Designing a Minibinder Against a Nitrospirota Helical Protein

A helical surface that mixes hydrocarbon with charge poses a problem for a binder, which must cover nonpolar side chains without stranding charged ones away from water. The target here, a serine-tRNA synthetase type 1 N-terminal domain-containing protein from Nitrospirota, presents such a surface. All structures and binding effects described below are computed, not measured.

The target sequence is: MWKRIKNNFDSGIGRIKWFSSILSERMKIEFSVIKLVSDRDKKEKERAEKLRLIGERVFELKEQQDKNVLKDKVIAGSISEIEKLNAEIEDINKKVSEVSKVEG

The starting binder, 69 residues long, is: QEDRRDERRRRRQRREVKRRLETARRLAQILLRFLEEEEDDDDHDDEVESAIQLLKPPLSRVDRAIKAL

Each round makes substitutions in the parent, the best binder so far, and compares the variant with it.

Round 1. Gln13 to Arg and Phe34 to Tyr are made together, and predicted engagement of the target wanes. In the parent's first helix, Gln13 hydrogen-bonds to target Arg40, while Phe34 grazes target Ile16. The variant has no reliable binding geometry. An arginine facing another arginine may be repelled, though the added tyrosine hydroxyl could also matter. The parent is kept.

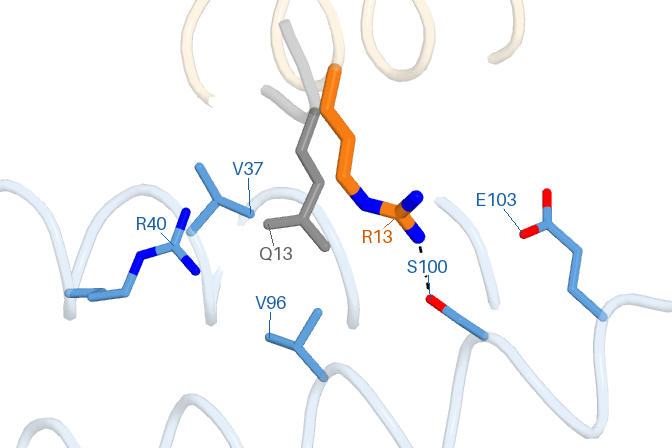
Gln13 to Arg near target Val37, Arg40, Val96, Ser100 and Glu103, with the old side chain gray, the new one orange and target residues blue. Throughout, dashed lines are the polar contacts of just the one model drawn; the text counts only contacts that most of the models share.

Round 2. The variant with Ala28 to Met and Leu54 to Gly is predicted to be a much weaker binder, and is dropped. Ala28 lies against target Leu23 and Met27. Leu54, in the second helix, rests on target Ser21 and makes a backbone hydrogen bond to Ser24. No convincing complex emerges. Glycine removes packing surface and favors helix poorly, but its effect cannot be separated from methionine's.

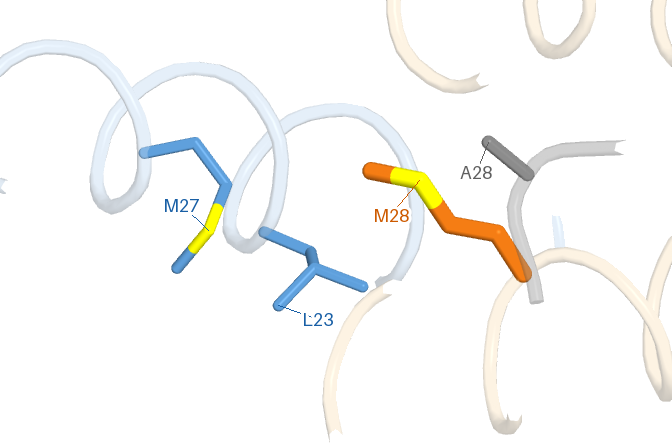
Ala28 to Met beside target Leu23 and Met27.

Round 3. The computed effect of Lys18 to Asn with Ala28 to Leu is a large reduction in engagement, so the parent stays. Lys18 only brushes target Ile34, and the variant cannot be placed with confidence. Asparagine may weaken the first helix, or leucine may fit poorly against target Leu23 and Met27.

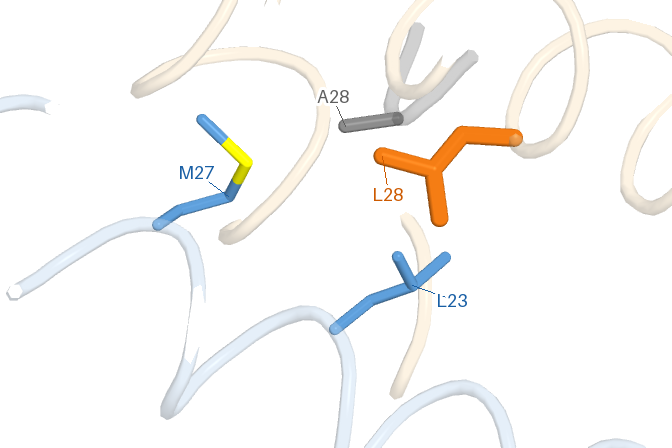
Ala28 to Leu beside target Leu23 and Met27.

Round 4. Given Leu54 to Phe alone, the binder is expected to bind far worse. Leucine's fit against target Ser21 and Ser24 gives way to an uncertain placement of the whole binder. The rigid ring is presumably hard to accommodate so close to the target helix, and leucine is retained.

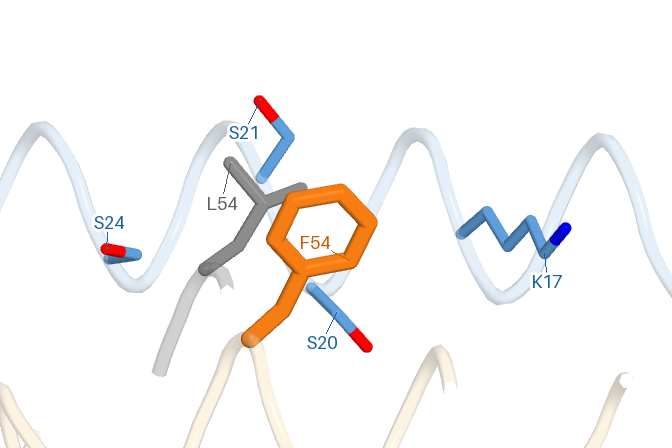
Leu54 to Phe among target Lys17, Ser20, Ser21 and Ser24.

Round 5. With Leu54 to Phe and Pro58 to Asp, the modelled hold on the target loosens greatly. The parent's Pro58 nestles against target Ser24, Met27 and Lys28. Aspartate might in principle pair with that lysine, but no dependable complex appears. Phe54 was already damaging alone, so this rejected variant says little about Asp58.

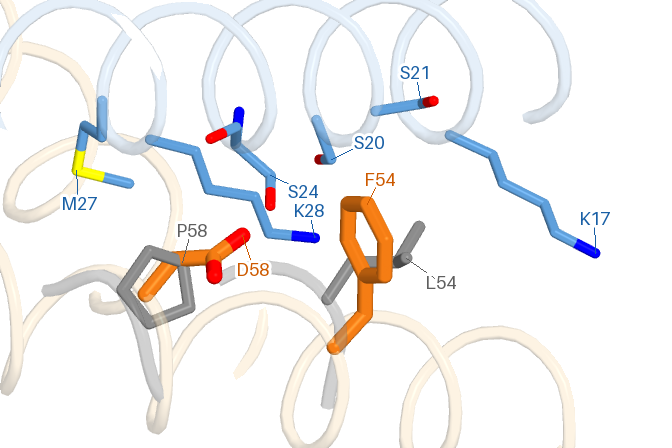
Leu54 to Phe and Pro58 to Asp, laid onto the parent's pose, with target Lys17, Ser20, Ser21, Ser24, Met27 and Lys28.

Round 6. For predicted binding, Leu21 to Asn with Ala28 to Val is strongly detrimental. Leu21 covers target Ile34 and the side chain of Glu30; the variant finds no well-defined position. Asparagine offers less nonpolar surface, and both new residues favor helix less than those they replace. The starting design remains the parent.

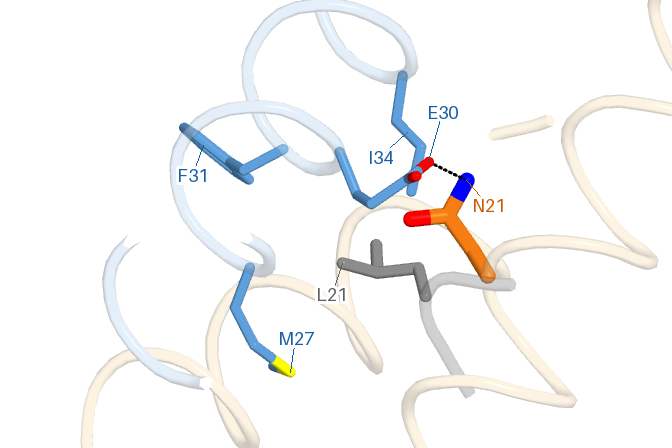
Leu21 to Asn near target Met27, Glu30, Phe31 and Ile34.

Round 7. With Ala24 to Ile and Arg61 to Met, computed engagement intensifies. Ala24 scarcely reaches target Leu23 and Met27, whereas isoleucine packs against both and against Arg26. Met61 keeps arginine's contact with target Phe31 without bringing a charge. Better nonpolar coverage plausibly outweighs the lost contact between binder Leu27 and target Leu23. Both substitutions pass into the new parent.

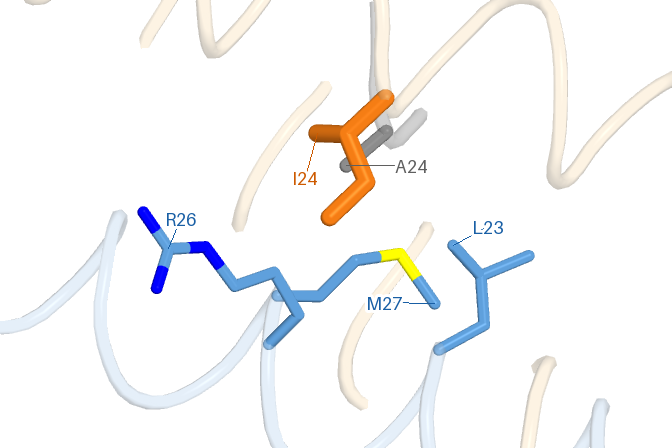
Ala24 to Ile beside target Leu23, Arg26 and Met27.

Round 8. The variant carrying Arg10 to Val and Leu54 to Met is expected to be a weaker binder. Met54 reproduces leucine's contacts with target Ser21 and Ser24. Val10 still touches target Arg40 and ends the like-charge crowding with Arg40 and Arg47, but forfeits the salt bridge to Glu44. That loss is the likelier cause, and the parent is unchanged.

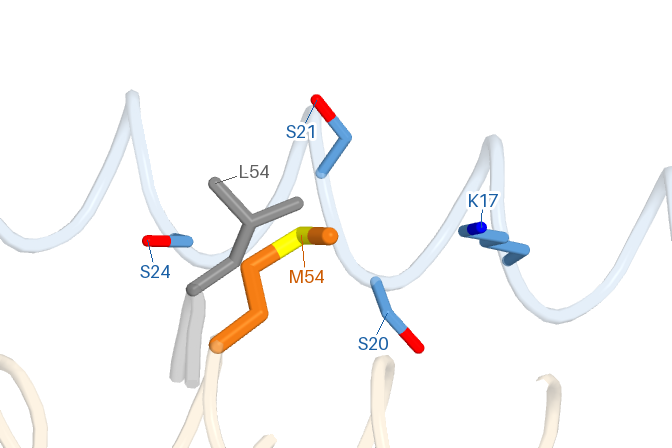
Leu54 to Met among target Lys17, Ser20, Ser21 and Ser24.

Round 9. Val17 to Ala with Leu59 to Asp sharply reduces predicted engagement. In the parent, Val17 meets target Val33 and Ile34, and Leu59 meets target Met27. The variant has no credible docking arrangement and is discarded. Shrinking one nonpolar side chain and charging another could each undermine the packing.

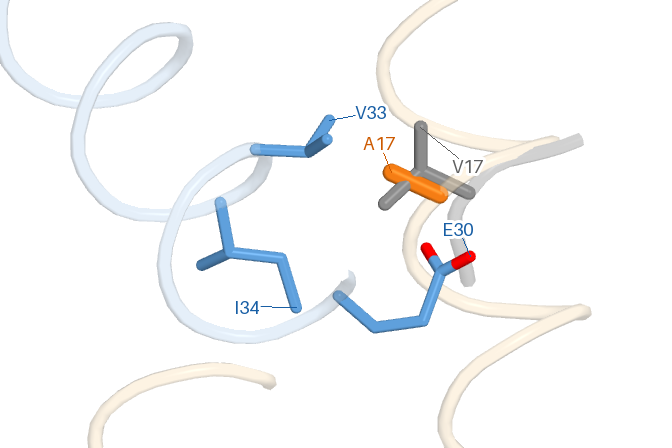
Val17 to Ala near target Glu30, Val33 and Ile34.

Round 10. If the binder is given Arg14 to Pro and Pro58 to Phe, it is predicted to bind worse. Pro14 loses the salt bridge to target Asp41 and may distort the first helix. Phe58 leaves target Ser24, Met27 and Lys28 for Phe31. The binder shifts, gaining contacts through its Arg20 and Thr23 but losing others through Arg10, Val17 and Leu21. The parent stands.

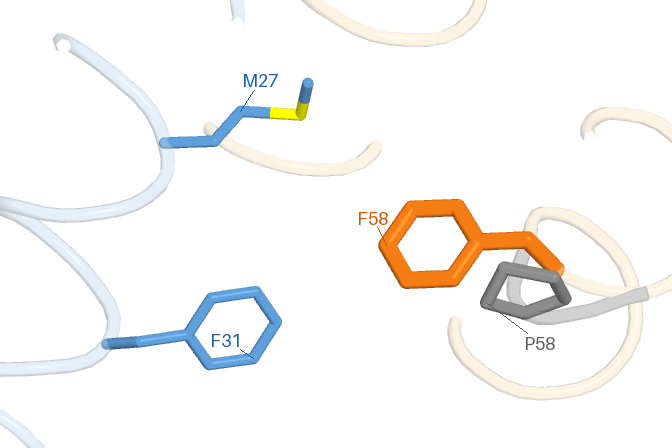
Pro58 to Phe near target Met27 and Phe31, with the old binder laid onto the new pose.

Round 11. With Phe34 to Leu and Met61 to Val, the predicted hold loosens greatly, and neither is kept. Phe34 now packs against target Ile16, a contact leucine does not sustain. Val61 still meets target Phe31, while binder Ile24 trades target Leu23 for Glu30. Shorter reach may contribute, although these changes do not fully explain so large a decline.

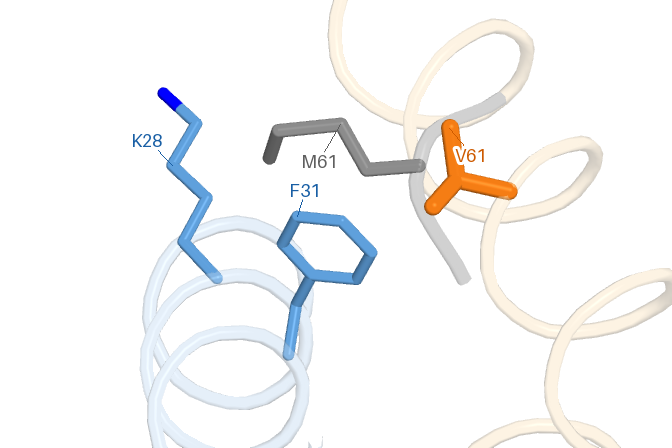
Met61 to Val near target Lys28 and Phe31.

Round 12. Leu31 to Ala with Pro58 to Ala is computed to be highly detrimental. Leu31 normally lies on target Phe19 and Ser20, and Pro58 on the patch around target Met27. Trimming both probably leaves gaps along both binder helices, and the complex becomes poorly defined. The parent is retained.

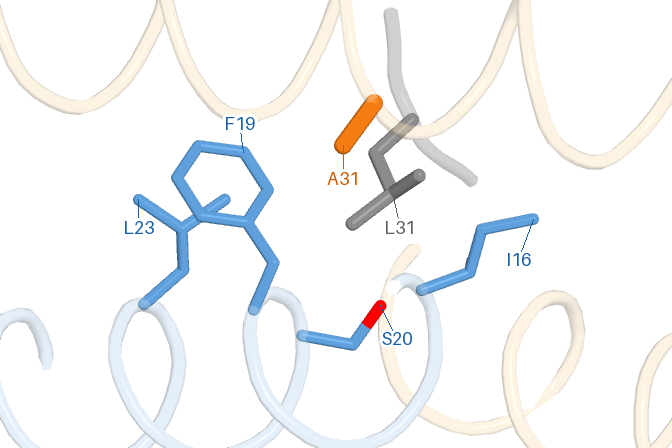
Leu31 to Ala among target Ile16, Phe19, Ser20 and Leu23.

Round 13. Ala28 to Phe and Glu38 to Leu together intensify predicted engagement. Phe28 covers target Ser20 and Leu23, where alanine met Leu23 and Met27. Leu38 packs against target Phe9, a ring that glutamate hardly touched. Binder Asp6 gains a salt bridge to target Arg47, while Leu21, Ile24 and Leu31 give up some packing. Either substitution may drive the gain, but position 28 evidently can hold a large residue in this setting. This variant becomes the parent.

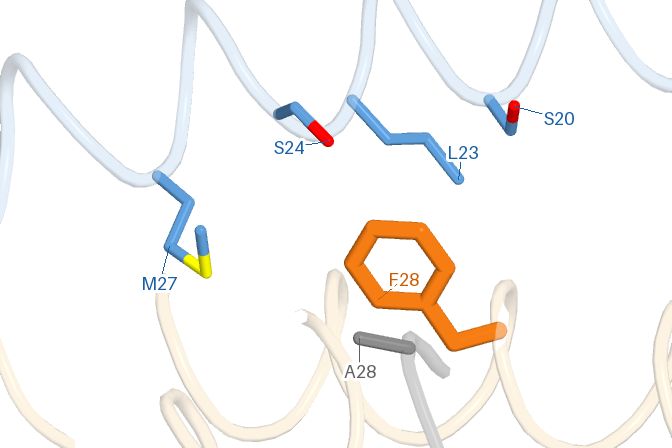
Ala28 to Phe among target Ser20, Leu23, Ser24 and Met27.

Round 14. The variant with Ala51 to Asp and Leu54 to Phe is a weaker binder in the model, and is set aside. Both original residues now rest on target Lys17. Asp51 adds a salt bridge to it, but Phe54 leaves it and only skims target Ser20. Binder Asp6, Val17 and Phe28 also lose contacts. Given round 4, phenylalanine is the likelier liability.

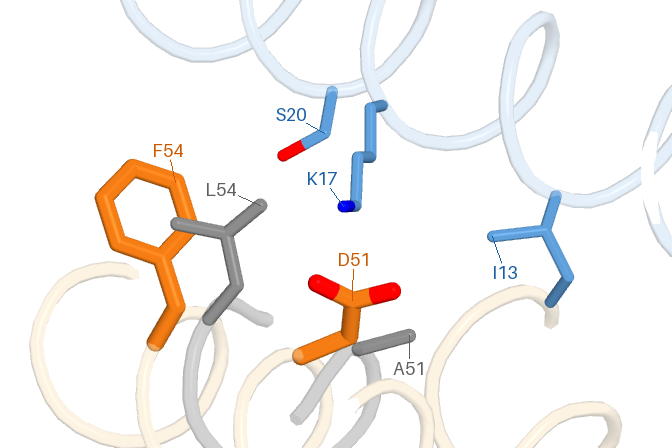
Ala51 to Asp and Leu54 to Phe near target Ile13, Lys17 and Ser20.

Round 15. Arg14 to Leu, made alone, improves computed engagement. In this parent, Arg14 no longer has a steady partner, whereas leucine packs against target Ile34 and Val37. Binder Arg10 loses its salt bridge to target Glu44 and now meets Val37 and Asp41. Covering nonpolar surface with a helix-favoring residue probably explains the gain, and Leu14 is carried forward.

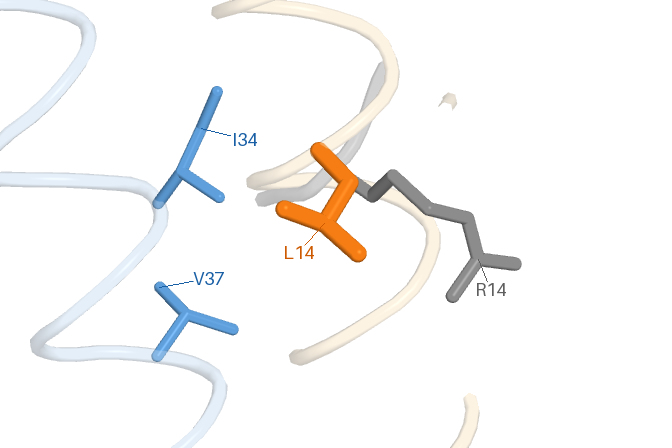
Arg14 to Leu beside target Ile34 and Val37.

Round 16. Given Asp3 to Phe and Arg10 to Ser, the binder is expected to bind about as well as before. Position 3 has no lasting target contact with either residue. Ser10 replaces arginine's packing and its salt bridge to target Asp41 with hydrogen bonds to Arg40 and Asp41, which may compensate. The parent is kept.

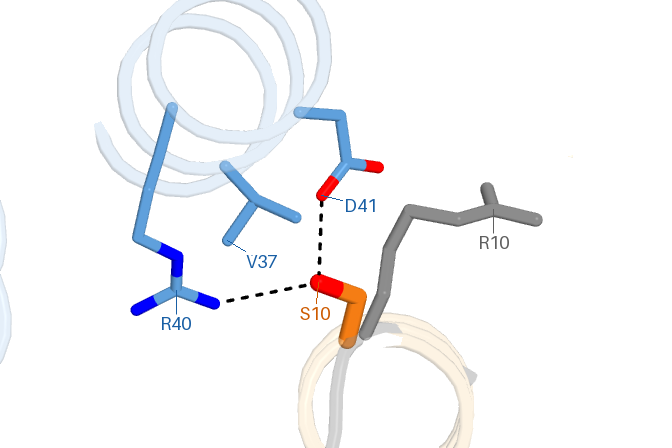
Arg10 to Ser near target Val37, Arg40 and Asp41.

Round 17. With Gln13 to Glu and Phe34 to Met, the predicted hold is essentially unchanged. Glu13 still touches target Val37 and turns the hydrogen bond to Arg40 into a salt bridge, while Met34 preserves the contact with target Ile16. Binder Ser50 loses its hydrogen bond to target Lys17. The exchanges appear roughly even, and neither substitution is adopted.

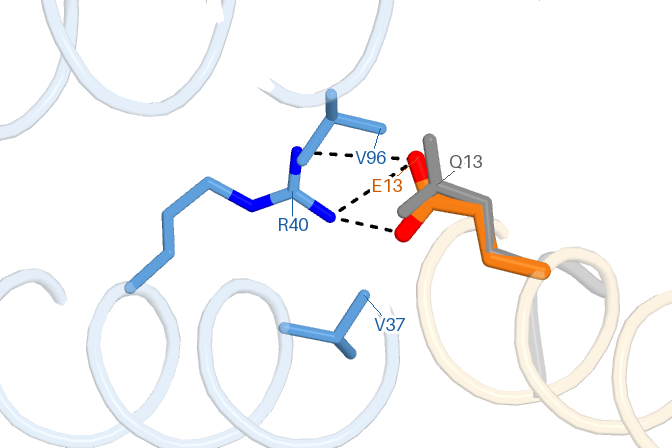
Gln13 to Glu near target Val37, Arg40 and Val96.

The best design is the round 15 variant, which carries Leu14, Ile24, Phe28, Leu38 and Met61. It is predicted to bind far better than the start, with a confidently modelled interface.

Its sequence is: QEDRRDERRRRRQLREVKRRLETIRRLFQILLRFLEELEDDDDHDDEVESAIQLLKPPLSMVDRAIKAL

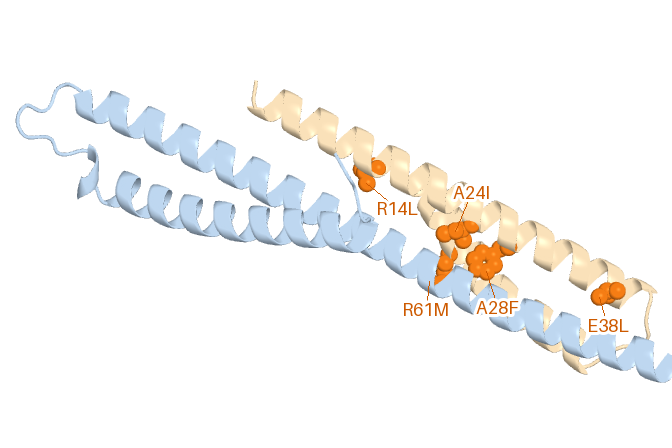
The final complex, with the target pale blue, the binder pale orange and side chains that differ from the start as orange spheres.

For this target, the predictions favor continuous nonpolar coverage from Phe9 to Val37. On the binder's first helix, Leu14 and Val17 cover the patch around target Ile34, Ile24 and Phe28 cover target Met27 and Leu23, and Leu31, Phe34, Leu35 and Leu38 cover target Phe19, Ile16 and Phe9. Position 34 appears to need the reach of phenylalanine or methionine. On the second helix, the models favor leucine at 54, with Pro58, Met61, Val62 and Ala65 around target Met27 and Phe31. Only Leu14 and the preference for leucine over phenylalanine at 54 rest on single substitutions.

Toward the charged end, the predictions favor polar partners: arginine or serine at binder position 10 for target Asp41, and glutamine or glutamate at 13 for target Arg40. They argue against phenylalanine at 54 and, less directly, against arginine at 13, proline at 14, and small or polar replacements for the binder's packed leucines and Val17.